The target is a bacterial HTH-type transcriptional regulator.

Target sequence: MMNQNEQHEADGVLNESREHFIQGMCTIAQFWGFPKAMGAVYGVVYLSDRPVGLNQLVELSGVTKGAVSTHVRALDRLGLVHKKIVVGDRRDFYTAETDFWKIVRNVLKEREKPEFDQALRTVGESRAMLKDMDGCEGECRERQAFCDERMKNMEEFFKMLDKLVATIVALDDLQQSTVGKVMGLFKGSID

Starting binder: MFRFFFFLLILFQEYTQNSLPTRVELFYEAENDPNTNPKDLREAKKDLREILKLFSKMVDEFEALAKYFGRFDGNSDSVRQFRRIKRRLRRFLQ

In silico complex, binder last:
Amino acid sequence: MMNQNEQHEADGVLNESREHFIQGMCTIAQFWGFPKAMGAVYGVVYLSDRPVGLNQLVELSGVTKGAVSTHVRALDRLGLVHKKIVVGDRRDFYTAETDFWKIVRNVLKEREKPEFDQALRTVGESRAMLKDMDGCEGECRERQAFCDERMKNMEEFFKMLDKLVATIVALDDLQQSTVGKVMGLFKGSID
Amino acid sequence: MFRFFFFLLILFQEYTQNSLPTRVELFYEAENDPNTNPKDLREAKKDLREILKLFSKMVDEFEALAKYFGRFDGNSDSVRQFRRIKRRLRRFLQ
């Protein structure tokens, strides 16, 4: 049986452990190019044993209410948290995604691929602009050819990456299709 | 930035070391279970073949990238590892 002093010491260690974990989530978020506050919000949801409301997120993360609302919606869009409907309660609640490989795939599809697609389009548009140049003769033509060759090489590299990303996305989509759902039923029937 | 490469590399590792071997094993277990619905088994086999085709394509694409970076060294360890994985997949797909 625990007395009050033992419970106070245990509560103190638990809170220190929680704060240390949340600090780690902030650091990881920054490494991945997310706001550190977004990492803090995820950390609070991840360590919650039940669905978390926005007011609790504000209290436990120390992030402003407006920022919490913004970050939790971004986390939901990226698949790191999920909105949970509680019957009889109009407030929004959130739970954490715990399949980390699913998180990796969702972040690739929802954030990394769109940013890469934009970079690839930018290179193509830049080359098109060189092709449309008027009044470029002599040394201008030499500089144009040099830049186009450099842009072409970057574009070829990006197109190799684009093929790889398309294949990875196709693998993920196949696993989630109705046919992939049938394979998941084999997993359940074997258990 | 380079986190894009990181995502691609860790997904490649997950698929080669965990996801694909696990699905092959589950398929064999289902194939050997007399209670398995034959129609479900045929659909699962078709799905597995498509997954393996896409996986083989992914390995080809990684090999092309590895050759691009090691253009003057056709004997790099990375290229040899990708070729080894490809040979294993081709034998399984037969």

All structures and binding effects here are computed rather than measured, and they could be mistaken.

## Candidate 1

Q: What consequence do D47K, I51L and K57F have for predicted binding?

A: It becomes far weaker. In the starting binder's second helix, I51 lies against target L174 and K57 against target T167, while D47 has no steady partner. The candidate cannot be placed reliably, so the cause is unclear. The starting binder remains the template, the best design so far.

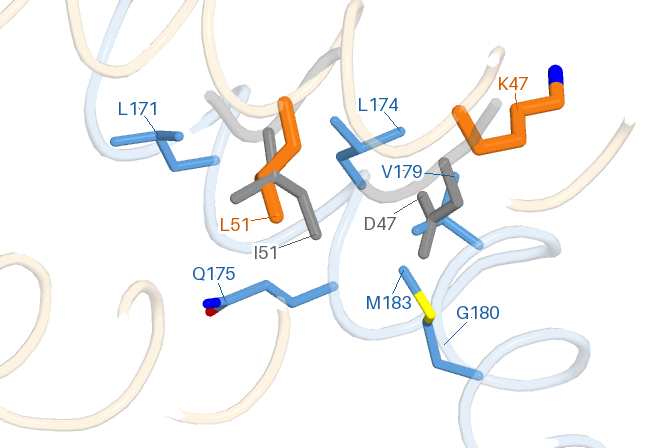
I51L and D47K near target L171, L174 and Q175, with old side chains gray, new ones orange and target residues blue. Dashes in these pictures mark polar contacts in a single prediction; the text follows the consensus of the predictions, so the two can differ.

## Candidate 2

Q: Do F4R and A44L do anything to binding in the model?

A: Yes, they weaken it greatly. Binder F4, in the first helix, rests among target L108, E112, F116, L161 and V165, and binder A44 meets target F186. No dependable pose emerges, so neither replacement can be singled out. The template stays.

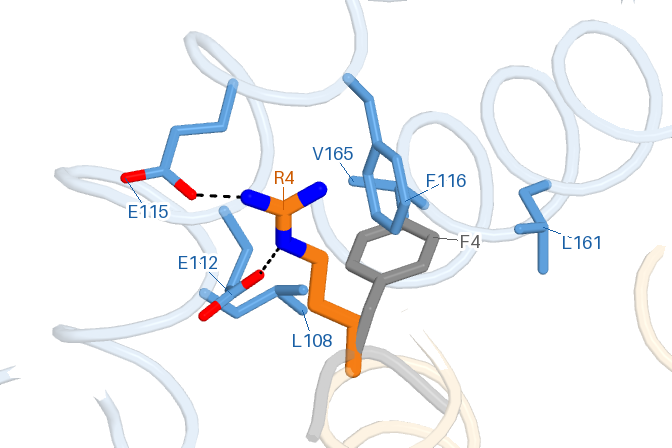
F4R among target L108, E112, E115 and F116.

## Candidate 3

Q: In which direction do D40W, E61Y and F62M shift predicted affinity?

A: Sharply downward. All three sit in the second helix. Binder E61 hydrogen-bonds to target T167, F62 covers target L164, and D40 only grazes target F186. Disturbing the first two could be costly, but the new pose is too uncertain to tell. The template stays.

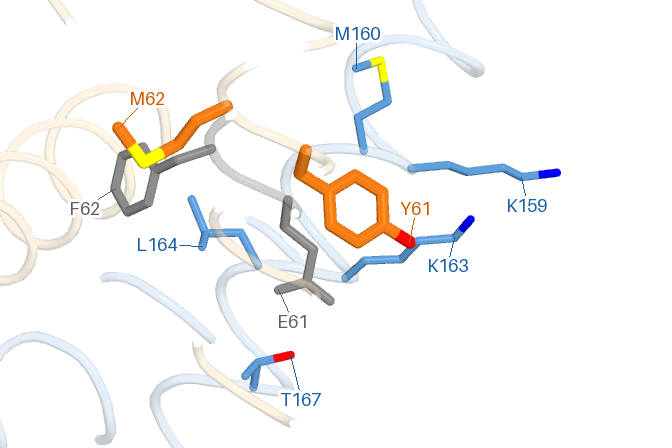
E61Y and F62M, laid onto the template's pose, near target K163, L164 and T167.

## Candidate 4

Q: If F4R, L9I and R23L were adopted, would they be worth keeping?

A: Yes, predicted binding improves. Binder R4 leaves the largely hydrophobic site of F4 and forms salt bridges with target E112 and E115, although target R111, also positive, is close. Binder R3 gives up its bridge to E115. Farther along the first helix, position 23 trades target Q175 for T178 and V179, whose methyl groups suit leucine. Position 9 has no steady contact before or after.

F4R also appears in candidate 2, so its effect may depend on its companions, or A44L may be the problem there. This candidate becomes the template.

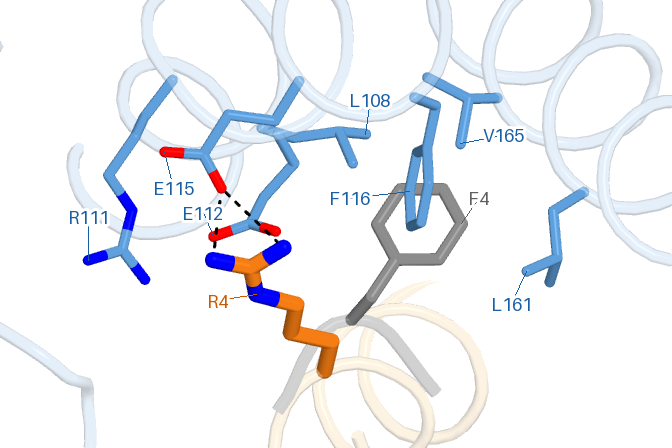
F4R beside target R111, E112 and E115.

## Candidate 5

Q: Do F27Y, N35K and Y68K hurt the binder's predicted binding?

A: Yes, severely. Binder F27 lies on target T178 and V182, whereas tyrosine only brushes V182. Loop position 35 loses target S189. Position 68 exchanges aromatic contact with target F157 for a salt bridge to target E156, which may be poor compensation for the lost nonpolar surface. The template stays.

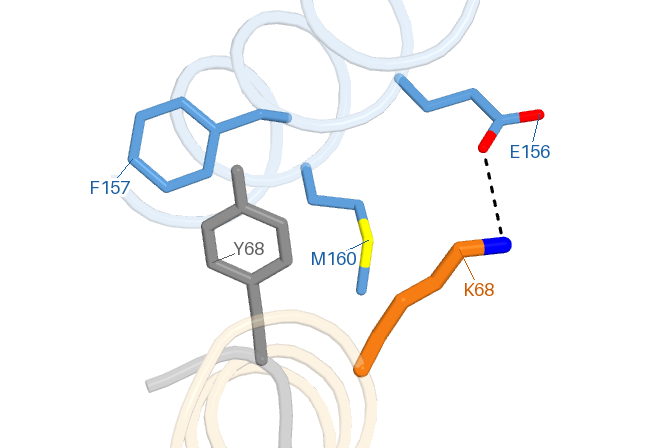
Y68K near target E156, F157 and M160.

## Candidate 6

Q: What consequence do R3Q, L41I and M58I have for binding?

A: Essentially none is predicted. Binder position 3 loses its hydrogen bond to the backbone of target F31 and its contact with target W32, and position 41 nearly lets go of target L185. Binder I58 keeps methionine's partners, target I168 and L171, and adds T167. The lost contacts may matter little, or the gain may offset them. The template stays.

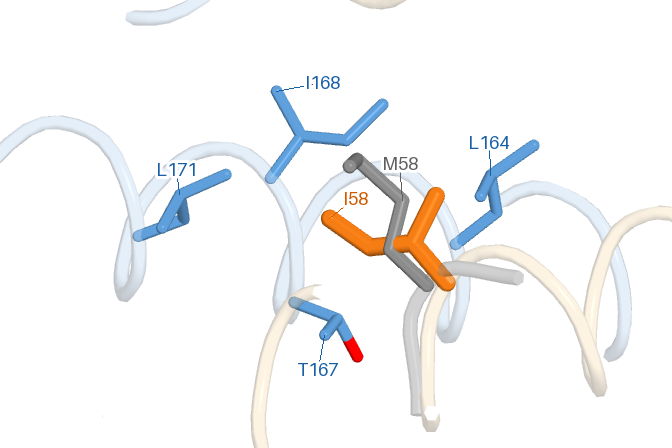
M58I against target T167, I168 and L171.

## Candidate 7

Q: Do A30H, N35Y and D47Y do anything to predicted binding?

A: Yes, they weaken it. In this template, binder D47 forms a salt bridge with target K181. Tyrosine lies along target T178, K181 and V182 but has no charge to sustain the bridge, a plausible cost. Binder position 35 again loses target S189, while position 30 keeps target F186. The template stays.

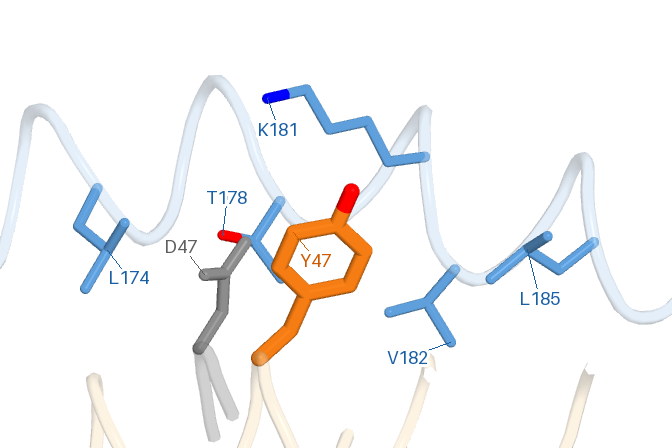
D47Y near target T178, K181 and V182.

## Candidate 8

Q: Which way is affinity expected to move with F6L and L41R?

A: Downward. Binder L6 meets target W32 more fully than F6 does, and R41 still reaches target L185, so the local contacts do not explain the decline. Elsewhere, binder F27 loses target T178 and V182, which may matter more. The template stays.

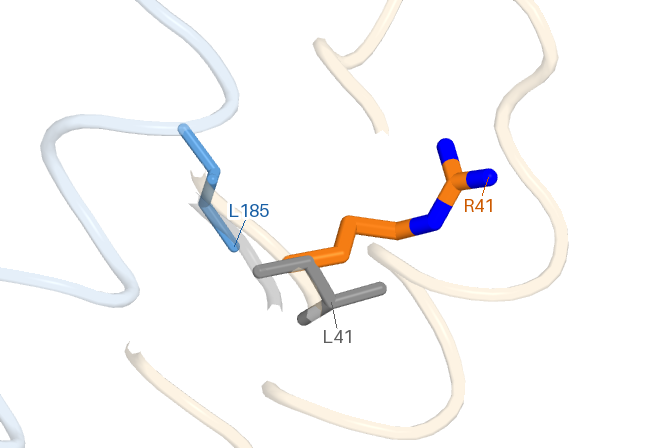
L41R beside target L185.

## Candidate 9

Q: Would L8I and Y15K be worth keeping for binding purposes?

A: Yes, modelled binding improves with them. Binder position 8 moves from target L164, V165 and I168 to W32, V104, L108 and E112, another mostly nonpolar surface that suits isoleucine. Binder Y15 touches target L171 and hydrogen-bonds to target D172. Lysine instead lies against target W101 and pairs its charge with D172.

Binder R4 also gains contact with target W32, suggesting that the first helix settles differently. Neither replacement can take the credit alone, and both enter the template.

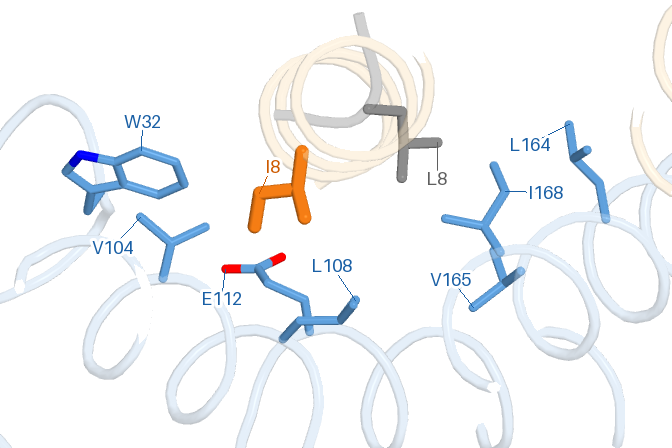
L8I among target W32, V104, L108, L164 and I168.

## Candidate 10

Q: Do F5L, L11T and K57Y hurt binding in the model?

A: Yes, they do. Binder F5 spans target L108, E112, K113, F116 and V165, whereas leucine here reaches only L161. Binder T11 keeps target W101 but offers it less nonpolar surface, and Y57 scarcely meets target T167, the partner of K57. Any of these could contribute. The template stays.

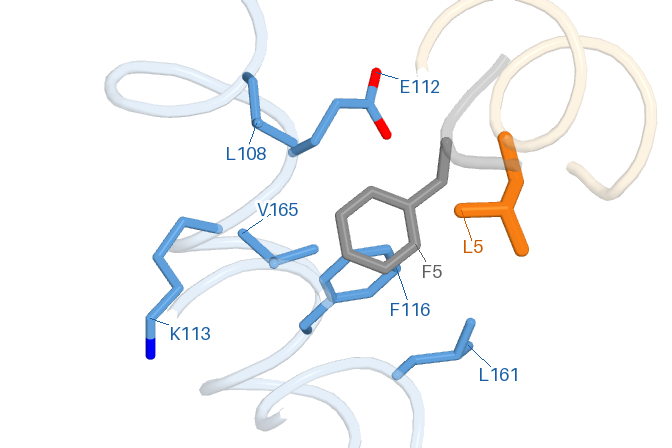
F5L among target L108, F116, L161 and V165.

## Candidate 11

Q: What is the predicted consequence of S19W, D40F and K57S?

A: Binding becomes far weaker, and no trustworthy pose remains. In the template, binder S19 skims target Q175, D40 rests on target L185, and K57 on target T167. This is another decline involving K57, though never with that replacement alone. The template stays.

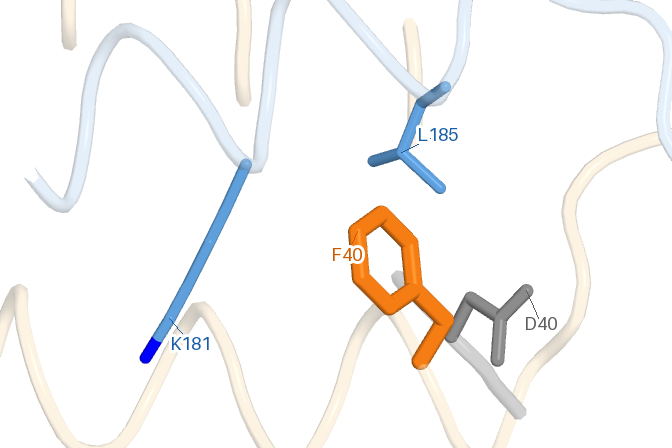
D40F near target K181 and L185.

## Candidate 12

Q: Do L20A and E29R do anything to binding at all?

A: Yes, they are predicted to weaken it. Binder position 20 barely reaches target Q175 either way, and R29 makes fuller contact with target F186 than E29. However, the pose shifts, and binder F2 loses target F158 while R4 loses target W32. These distant losses may outweigh the local gain. The template stays.

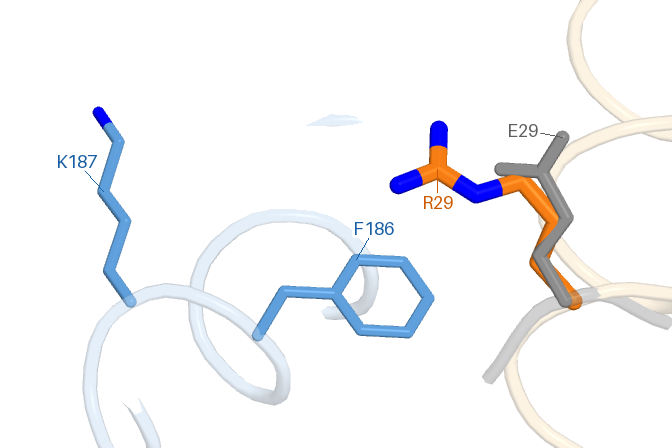
E29R near target F186 and K187.

## Candidate 13

Q: In which direction do F5L, T16I and F55Y shift affinity?

A: Upward, according to the prediction. Binder L5 now sits among target F116, L161 and V165, a fully hydrophobic setting. Binder I16 keeps target L171 while giving up threonine's contacts with D172 and Q175, and Y55, from the second helix, closes in on L171 too.

Better coverage of that leucine may be the advantage. F5L also occurs in candidate 10, so it is no guarantee of improvement. All three replacements join the template.

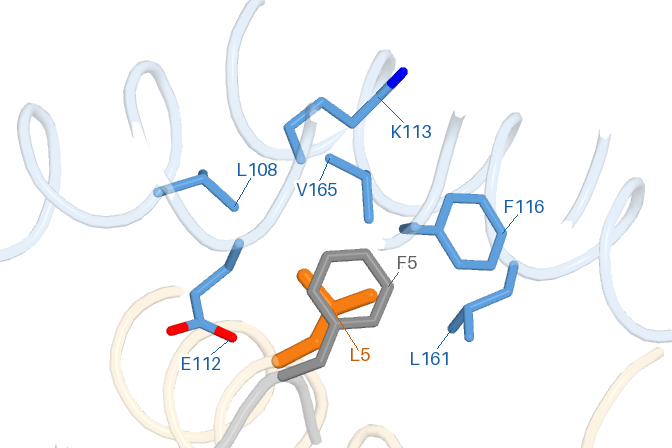
F5L among target F116, L161 and V165.

## Candidate 14

Q: If R4K, F27R and F69D were adopted, would they be worth keeping?

A: No, predicted binding declines steeply. Binder K4 keeps the salt bridge to target E112 and gains a hydrogen bond to the backbone of target W32, but loses the bridge to E115. Binder R27 largely abandons target T178 and V182, and D69 leaves target F157. Swapping two aromatic rings for charges probably uncovers hydrophobic surface. The template stays.

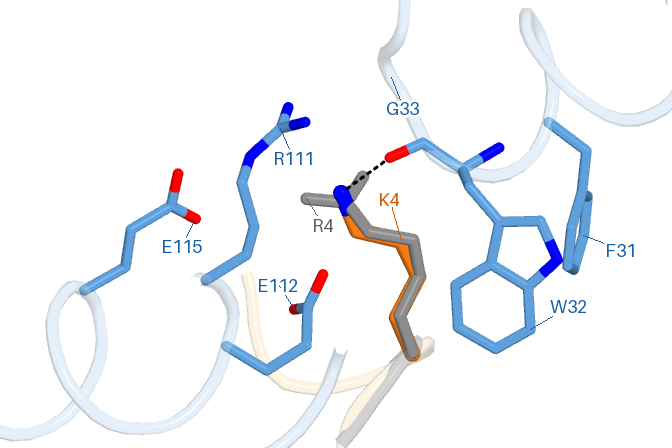
R4K near target W32, E112 and E115.

## Candidate 15

Q: Do K15V, I16E and E61L hurt predicted binding?

A: Yes, greatly. Binder V15 retains target W101 but cannot bridge to target D172. Binder E16 gains a hydrogen bond to target Q175, yet puts a negative charge beside D172, so attraction likely gives way to repulsion. Binder L61 keeps target K163 and L164 but loses the hydrogen bond to T167. The template stays.

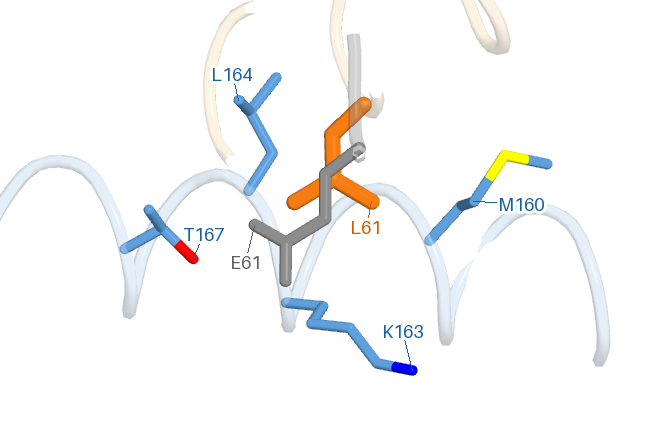
E61L near target K163, L164 and T167.

## Candidate 16

Q: What consequence do L11I and D33M have for modelled binding?

A: It is about unchanged. Binder I11 keeps target W101 and adds V104. In the loop, M33 lies on target F186 and S189, where aspartate only skims F186. These extra contacts bring no evident benefit, and the template stays.

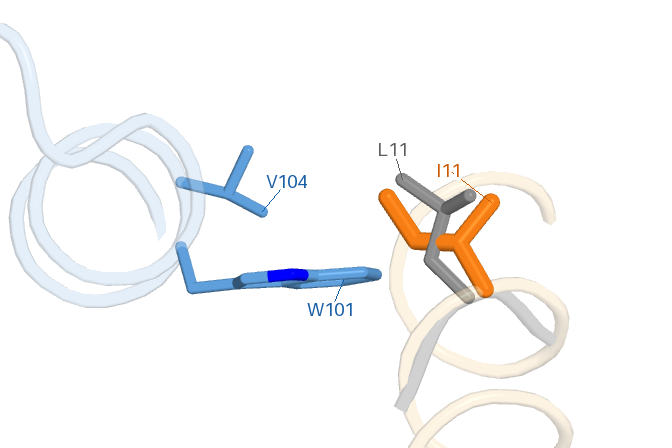
L11I against target W101 and V104.

## What the predictions favor

The best design is candidate 13, which carries F4R, F5L, L8I, L9I, Y15K, T16I, R23L and F55Y. It has a confidently modelled interface and is predicted to bind far better than the starting binder.

Final binder: MFRRLFFIIILFQEKIQNSLPTLVELFYEAENDPNTNPKDLREAKKDLREILKLYSKMVDEFEALAKYFGRFDGNSDSVRQFRRIKRRLRRFLQ

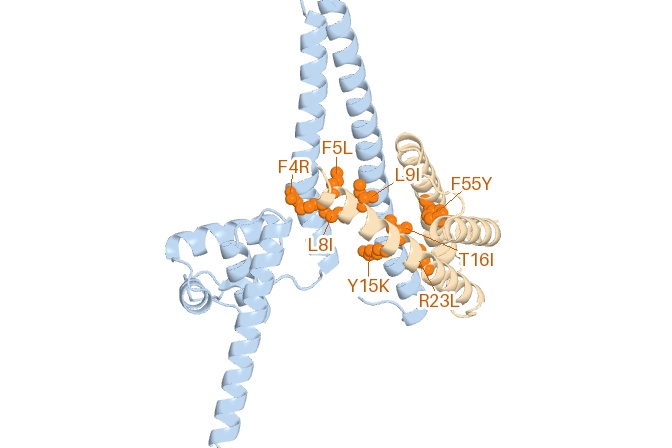
The final complex, with the target pale blue, the binder pale orange and side chains that differ from the start as orange spheres.

The predictions favor a broad hydrophobic face built from both binder helices. Aliphatic side chains at positions 5, 8 and 9 cover target W32, L108, F116, L161 and V165, while binder F12 meets target W101 and I168. Binder I16, Y55 and M58 surround target L171, and L23 and F27 cover target T178, V179 and V182. Aromatic rings at 68 and 69 lie against target F157.

Around this face, the favored polar residues have specific partners: binder R4 with target E112 and E115, K15 with D172, D47 with K181, and E61 with T167.

Because replacements come in groups, the cautions are inferences. The predictions argue against charges in place of the rings at binder positions 27, 68 and 69, an acid beside target D172, and replacing binder K57 or E61. They also give little reason to add peripheral contacts near target F186, especially if the first helix loses its hold elsewhere.